A phenylalanine on a β-strand, close to valine and isoleucine side chains, marks this site on the transcription attenuation protein MtrB of Bacillus subtilis. All structures and binding outcomes here are computed, not measured.

Target sequence: MNQKHSSDFVVIKAVEDGVNVIGLTRGTDTKFHHSEKLDKGEVIIAQFTEHTSAIKVRGEALIQTAYGEMKSEKK

Starting nanobody: QLQLVESGGGLVQAGGSMRLSCAASGTERIAFMGWHRQAPGKQRELVARIFNDFINQDDSVKGRFTISRDNTKNTVYLQMNSLKVEDTAVYYCAATVPVPNPPFETLEYWGQGTQVTVSS

Co-folded model of the target and the binder:
């Protein structure tokens, strides 16, 4: 039985107003658990859990992970 | 769970330099580490914090203070140059730890504070 580490996380900085950060469980049916709205310059720290297996970012943001930085797109 | 041990601080002449260090011990994964300060009669304010390439820094210390971090030691450093009397404060190390529930929540851990006094 493999168990994911509950301490994995990403740091997300909005580079525009109205960026949405959504915690969800991916699988046969995607389930939304939580969302936050960020305005430009705001930062959120989002942890992966058994129930939040993915983080979706709608809008432009910089995302820092343990493996490097990535940038989300508006669409 | 997480303990922060600060070092450095003390008395320094205006225009001088000082380096603060803060080491974290414990099993928590740490996001931001950094420094806040509180002058007498004022509220505690962010000086600088760092996570990988993300640095937030108060405008009043830009160009004079440099924050850095050694992730292998979970240690943050604040190099303070060109110190001014207005920089006199208690400096607190801070660390932000994500929590699993509720989502997107964090805990802030604080050091005991170290006095920095800048004399003219």
């Amino acid at each position: 039985m493999n168990q994911k580490h509950s301490s994995d996380f990403v740091v997300i900085k909005a580079v525009e107003d109205g960026v949405n950060v959504i915690g969800l469980t991916r699988g046969t049916d995607t389930k939304f658990h939580h969302s936050e709205k960020l305005d430009k310059g705001e930062v959120i720290i989002a942890q992966f859990t058994e129930h939040t297996s993915a983080i979706k970012v709608r809008g432009e943001a910089l995302i820092q992970t343990a493996y490097g930085e990535m940038k989300s797109e508006k669409k | 769970q997480l303990q922060l041990v600060e070092s450095g601080g003390g008395l320094v002449q205006a225009g001088g330099s000082m380096r603060l260090s803060c080491a974290a011990s414990g099993t928590e994964r740490i996001a931001f580490m950094g420094w806040h300060r509180q002058a007498p009669g004022k509220q505690r304010e962010l000086v600088a914090r760092i996570f990988n390439d993300f640095i937030n820094q108060d405008d009043s210390v830009k160009g004079r203070f440099t924050i850095s971090r050694d992730n292998t030691k979970n240690t943050v450093y604040l190099q303070m140059n060109s110190l001014k009397v207005e920089d006199t404060a208690v400096y607190y190390c801070a660390a932000t730890v994500p929590v699993p529930n509720p989502p997107f929540e964090t805990l802030e851990y604080w050091g005991q504070g170290t006095q920095v006094t800048v004399s003219s």

Numbering runs sequentially along each chain. In the starting design, which is the current lead, CDR1 and CDR2 meet target F9 and V11, while CDR3 lies across target I45 and Q47 and reaches H34.

Is R29Q/N56Q/P98T an upgrade over the current lead? No, it is a predicted downgrade. Binder R29 forms a salt bridge with target D8, binder P98 rests against target F9, I45 and Q47, and binder N56 has no steady partner. Losing the charge and the ring may matter, but the variant cannot be placed reliably.

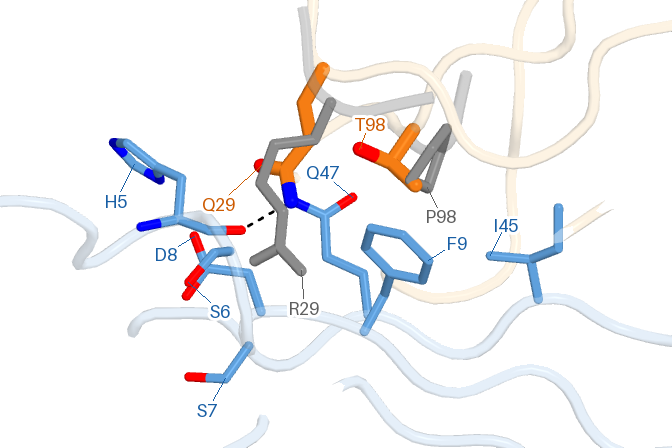
Binder R29Q/P98T near target D8, F9 and I45, with old side chains gray, new ones orange and target residues blue. Only one of the repeated predictions is pictured each time, with dashes for its possible hydrogen bonds; a bond that most other predictions lack is treated as absent in the text.

Does R29N/N56D/P98L leave binding better or worse? Worse, by prediction. Asparagine cannot replace arginine's charge opposite target D8, and the proline ring is again removed. With the binding geometry uncertain, blame cannot be assigned.

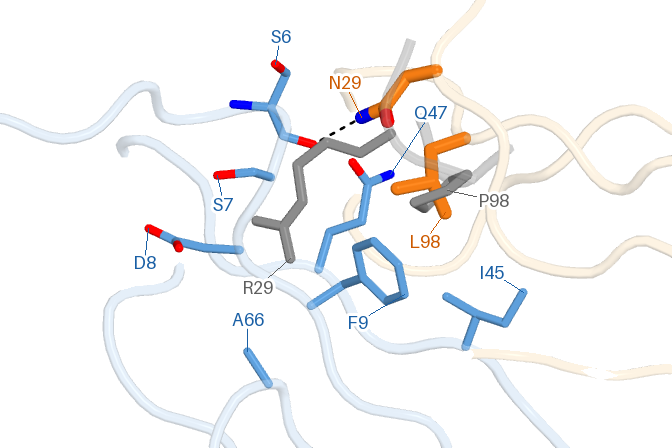
Binder P98L and R29N near target D8, F9, I45 and Q47.

Should P98L alone be avoided? Yes, predicted binding drops, and no dependable pose emerges. Leucine is still hydrophobic, so proline's compact shape or backbone constraint may be what suits target F9 and I45.

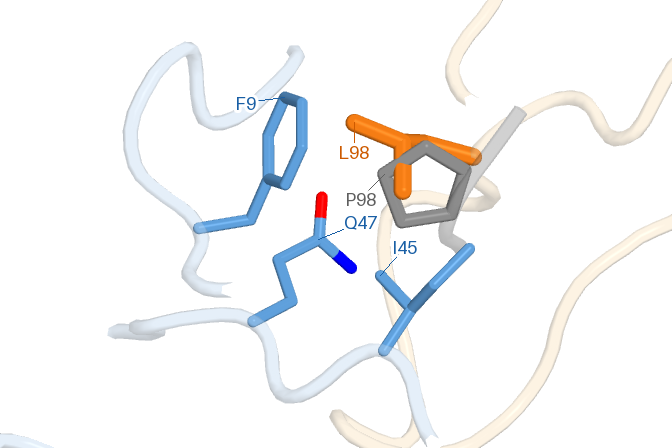
Binder P98L beside target F9, I45 and Q47.

Where does F51Y land relative to the current lead? On par in the model. Either ring lies against target F9, V11 and Q64, so the hydroxyl seems tolerated. Binder P100 gains contact with target S6, while the salt bridge to target D8 and binder F32's contact with target V11 disappear. The mutation is not kept.

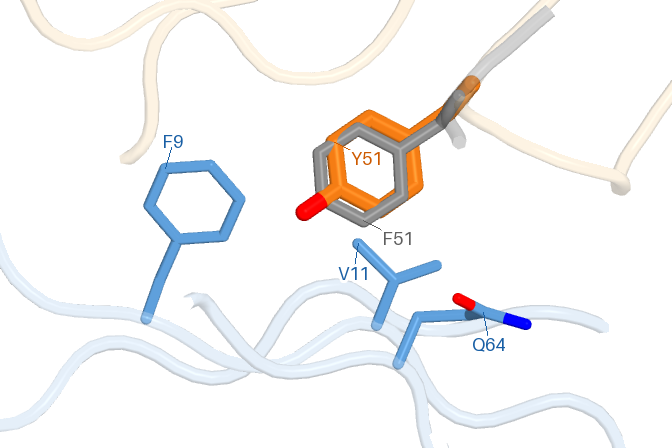
Binder F51Y beside target F9, V11 and Q64.

How does R29Y/R49D/F51W affect recognition of the target? Predicted recognition suffers. The variant removes the charge paired with target D8, reverses a charge that only grazes target V43, and enlarges the ring facing target F9 and V11. Its pose is too uncertain to separate these effects.

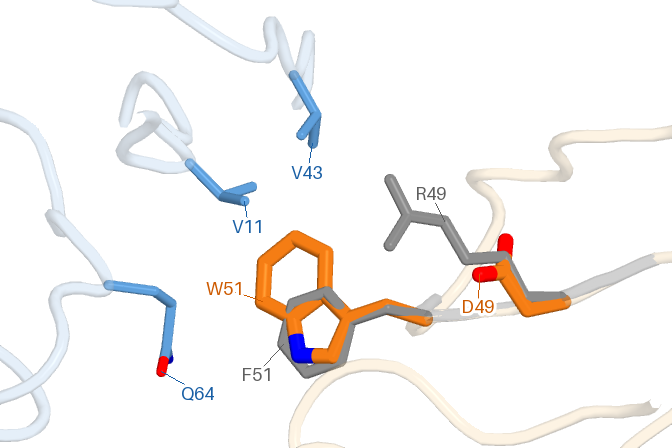
Binder F51W and R49D near target V11, V43 and Q64, with the old binder overlaid on the new pose.

What happens to binding with F54L? It is predicted to stay roughly unchanged. Phenylalanine touches target V11, K13, L62 and Q64, whereas leucine touches K13 and V43. Binder D53 also no longer sits near the like charge of target E69, perhaps offsetting lost packing. The starting design remains the current lead.

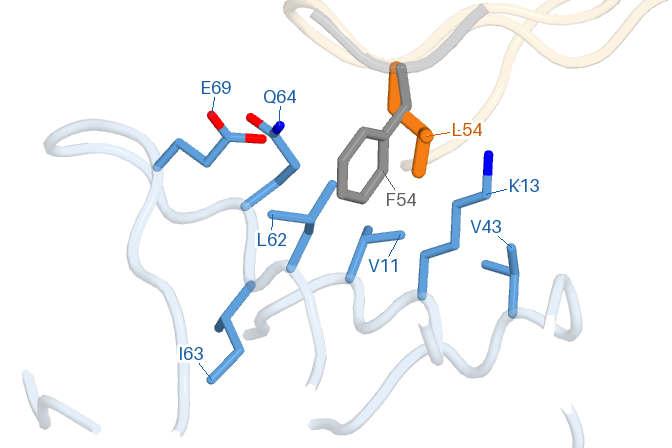
Binder F54L among target V11, K13, V43, L62 and Q64.

Is F51Q/P98F/V99H an upgrade? No, it is a computed downgrade. A polar amide replaces the ring on target F9 and V11, a bulky aromatic replaces the proline on target I45, and histidine replaces a valine skimming target Q47. The first two look costly, but there is no trustworthy pose to confirm it.

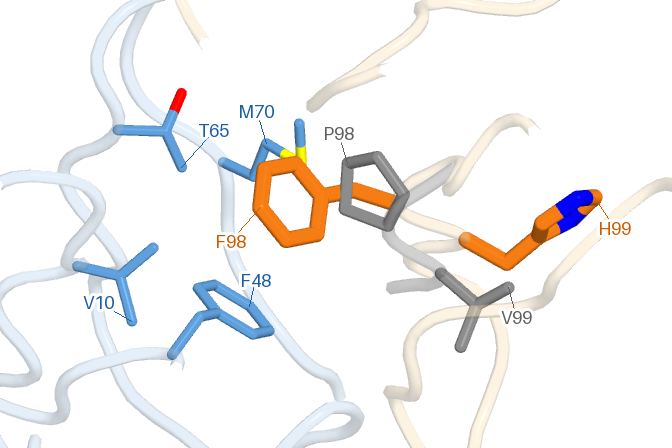
Binder P98F/V99H near target V10, F48, T65 and M70, with the old binder overlaid on the new pose.

Does F32L leave binding better or worse? Better, in the prediction. Leucine keeps target V11 and trades V43 for I45. Nearby, binder N52 settles against target Q64, and binder F54 leaves target L62, gaining V43 and a backbone hydrogen bond to Q64. Binder D53 also escapes target E69. The smaller side chain may let CDR2 seat more comfortably. This variant becomes the current lead.

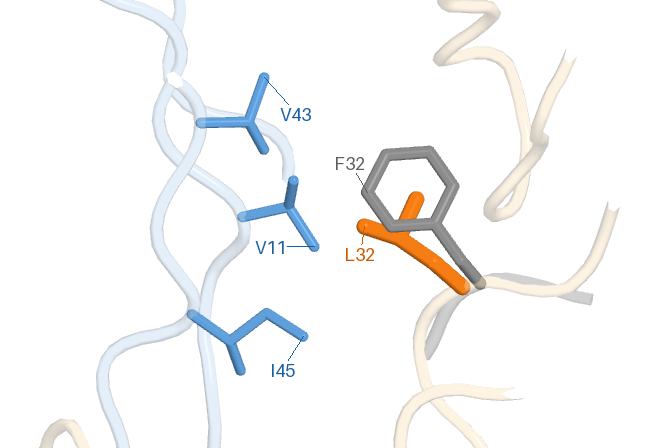
Binder F32L beside target V11, V43 and I45.

Should N52F/P98T/P103N be avoided? Not necessarily; it is predicted to be neutral. The pose shifts. Binder F52 gives up a hydrogen bond to target T65 and lies against F9, T65 and A66. Binder T98 hydrogen-bonds to target Q47 but leaves F9 and I45, while binder N103 trades a backbone bond with target Q47 for one with H34. Gains and losses apparently cancel, and the current lead stays.

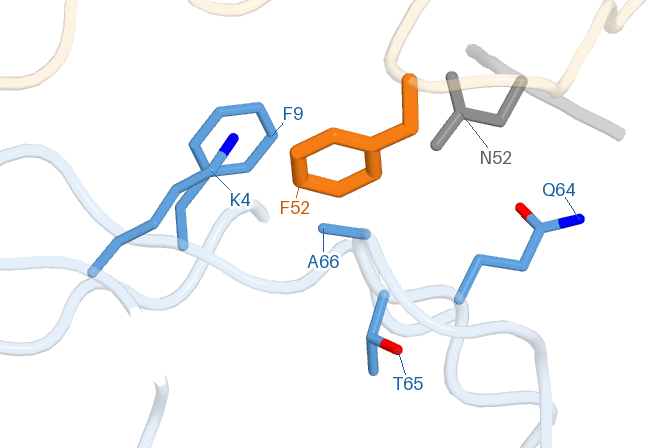
Binder N52F near target F9, Q64, T65 and A66.

Where does F51Y/D53T/F54L land? Slightly above the current lead in predicted binding, so all three mutations carry forward. Binder Y51 retains the old ring's partners, and binder L54 keeps target V11, K13 and Q64. Binder T53 hydrogen-bonds to target Q64, which aspartate hardly reaches, and binder I55 gains a backbone bond to target K13. Since F51Y and F54L are each neutral in the starting design, D53T is a plausible contributor, though it is never tested alone.

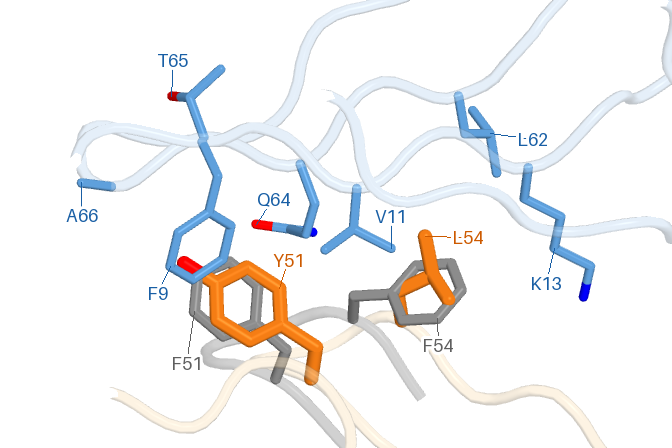
Binder F54L and F51Y near target F9, V11, K13 and Q64.

What does N56D/P102R/P103L do to recognition? Predicted recognition improves greatly, making this the current lead. Binder D56 stays against target V43. Binder P102 only brushes target H34, whereas R102 makes a backbone hydrogen bond to target Q47. Binder L103 retains contact with target H34 and backbone pairing with Q47, and exchanges target T52 for hydrophobic I55. Binder N101 also gains a hydrogen bond to the backbone of target E50. Replacing the prolines may let CDR3 fit the strand better, but the credit belongs to the set.

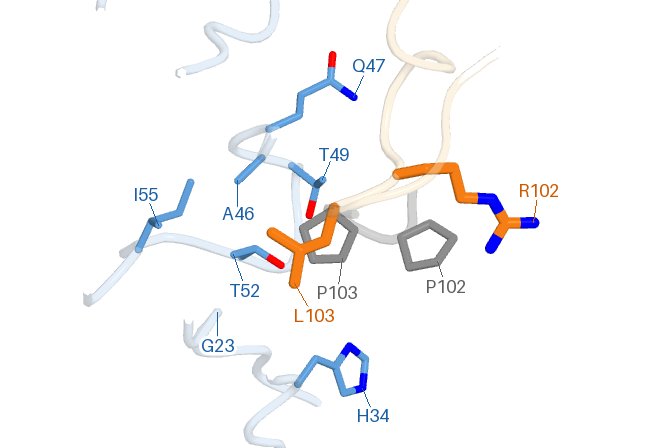
Binder P102R/P103L near target H34, Q47, T52 and I55.

What happens to binding with V99W? Very little, according to the model. Either residue bonds to target Q47 through its backbone, which probably explains why extra bulk adds nothing. Valine stays.

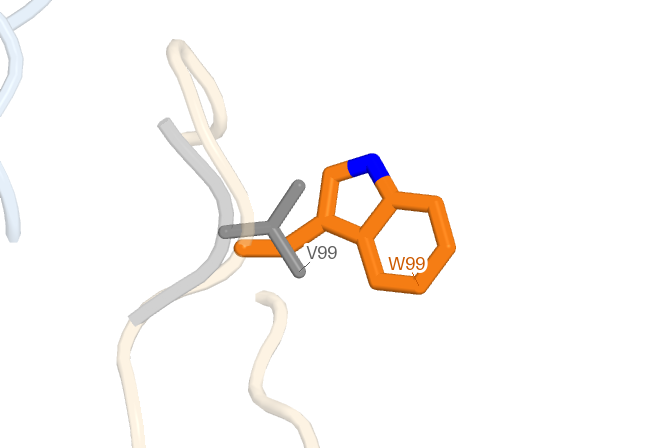
Binder V99W, with no target residue close enough to draw.

Is T53S an upgrade? No, it is predicted to be a sideways move. In the current lead, threonine hydrogen-bonds to target Q64 and E69. Serine keeps the Q64 bond, suggesting that a small hydroxyl side chain suffices. Threonine is retained.

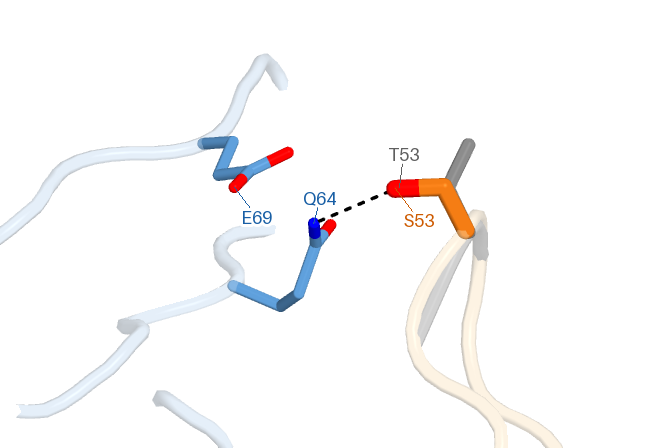
Binder T53S beside target Q64 and E69.

Does Y51F/T53D/L103P leave binding better or worse? Worse, as modelled. Binder F51 preserves the aromatic packing, but D53 loses the hydrogen bonds to target Q64 and E69. Binder P103 keeps its backbone pairing while trading target H34 and I55 for T49 and T52, and binder N101 loses its bond to target E50. Positions 53 and 103 are the likelier causes.

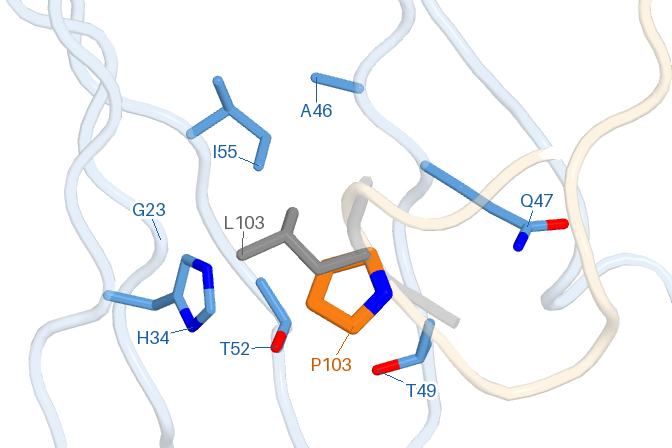
Binder L103P near target H34, Q47, T49, T52 and I55.

Should F104K be avoided? Yes, predicted binding drops steeply. Phenylalanine nestles among target V21, H34, S35, E36, I44 and A46. Lysine touches and hydrogen-bonds to target H34 and forms a salt bridge with E36, but abandons the rest. Those polar gains apparently cannot repay the lost hydrophobic burial.

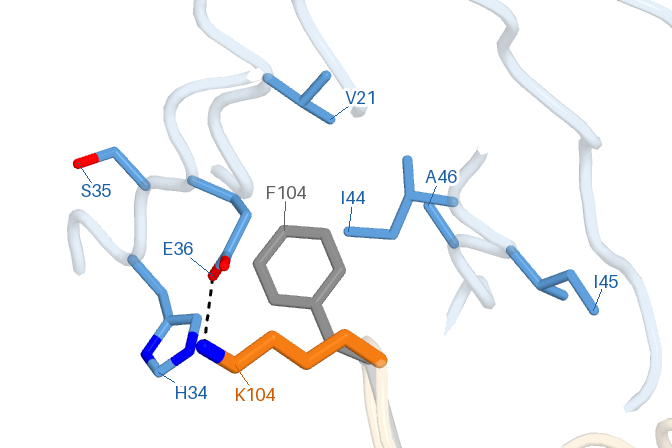
Binder F104K among target V21, H34, E36, I44 and A46.

Where does N101S/L103D/F104I land? Below the current lead in predicted binding. Binder S101 loses the bond to target E50. Binder D103 keeps its backbone pairing and bonds to target T52, but leaves target I55. Binder I104 holds target E36, I44 and A46 while missing V21, H34 and S35. Each loss could contribute.

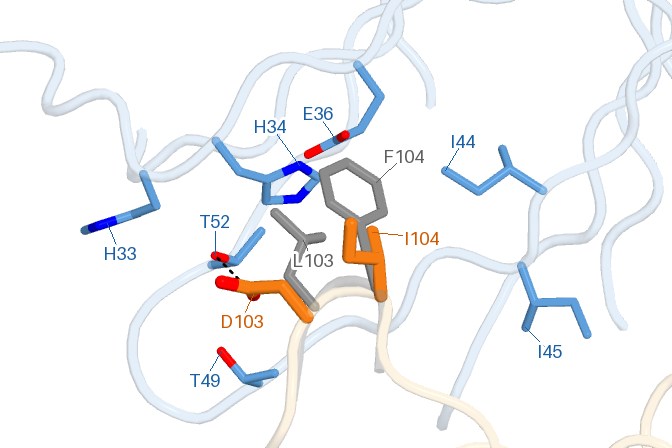
Binder L103D/F104I near target H34, E36, I44 and T52.

The best design overall carries F32L/F51Y/D53T/F54L/N56D/P102R/P103L. It is predicted to bind far better than the start, with moderate confidence in its modelled interface.

Final sequence: QLQLVESGGGLVQAGGSMRLSCAASGTERIALMGWHRQAPGKQRELVARIYNTLIDQDDSVKGRFTISRDNTKNTVYLQMNSLKVEDTAVYYCAATVPVPNRLFETLEYWGQGTQVTVSS

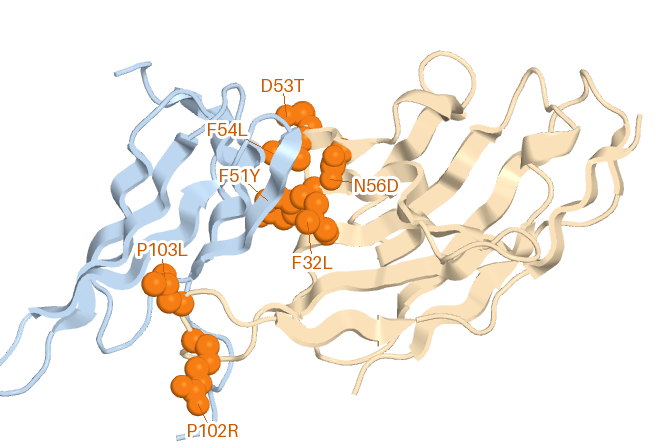
The final complex, with the target pale blue, the binder pale orange and side chains that differ from the start as orange spheres.

The predictions favor hydrophobic packing framed by hydrogen bonds. In CDR3, that means phenylalanine at binder 104 against target V21, I44 and A46, leucine at 103 toward target H34 and I55, and a loop able to bond with target Q47 and E50. Over target F9, V11 and I45, they favor leucine at binder 32, phenylalanine or tyrosine at 51, and compact proline at 98. Near target Q64, threonine or serine suits binder 53, and leucine or phenylalanine suits 54. Binder R29 complements target D8, though its value is never isolated. The predictions argue against lysine at 104 and leucine at 98 and, less certainly, against aspartate at 53 and proline or aspartate at 103.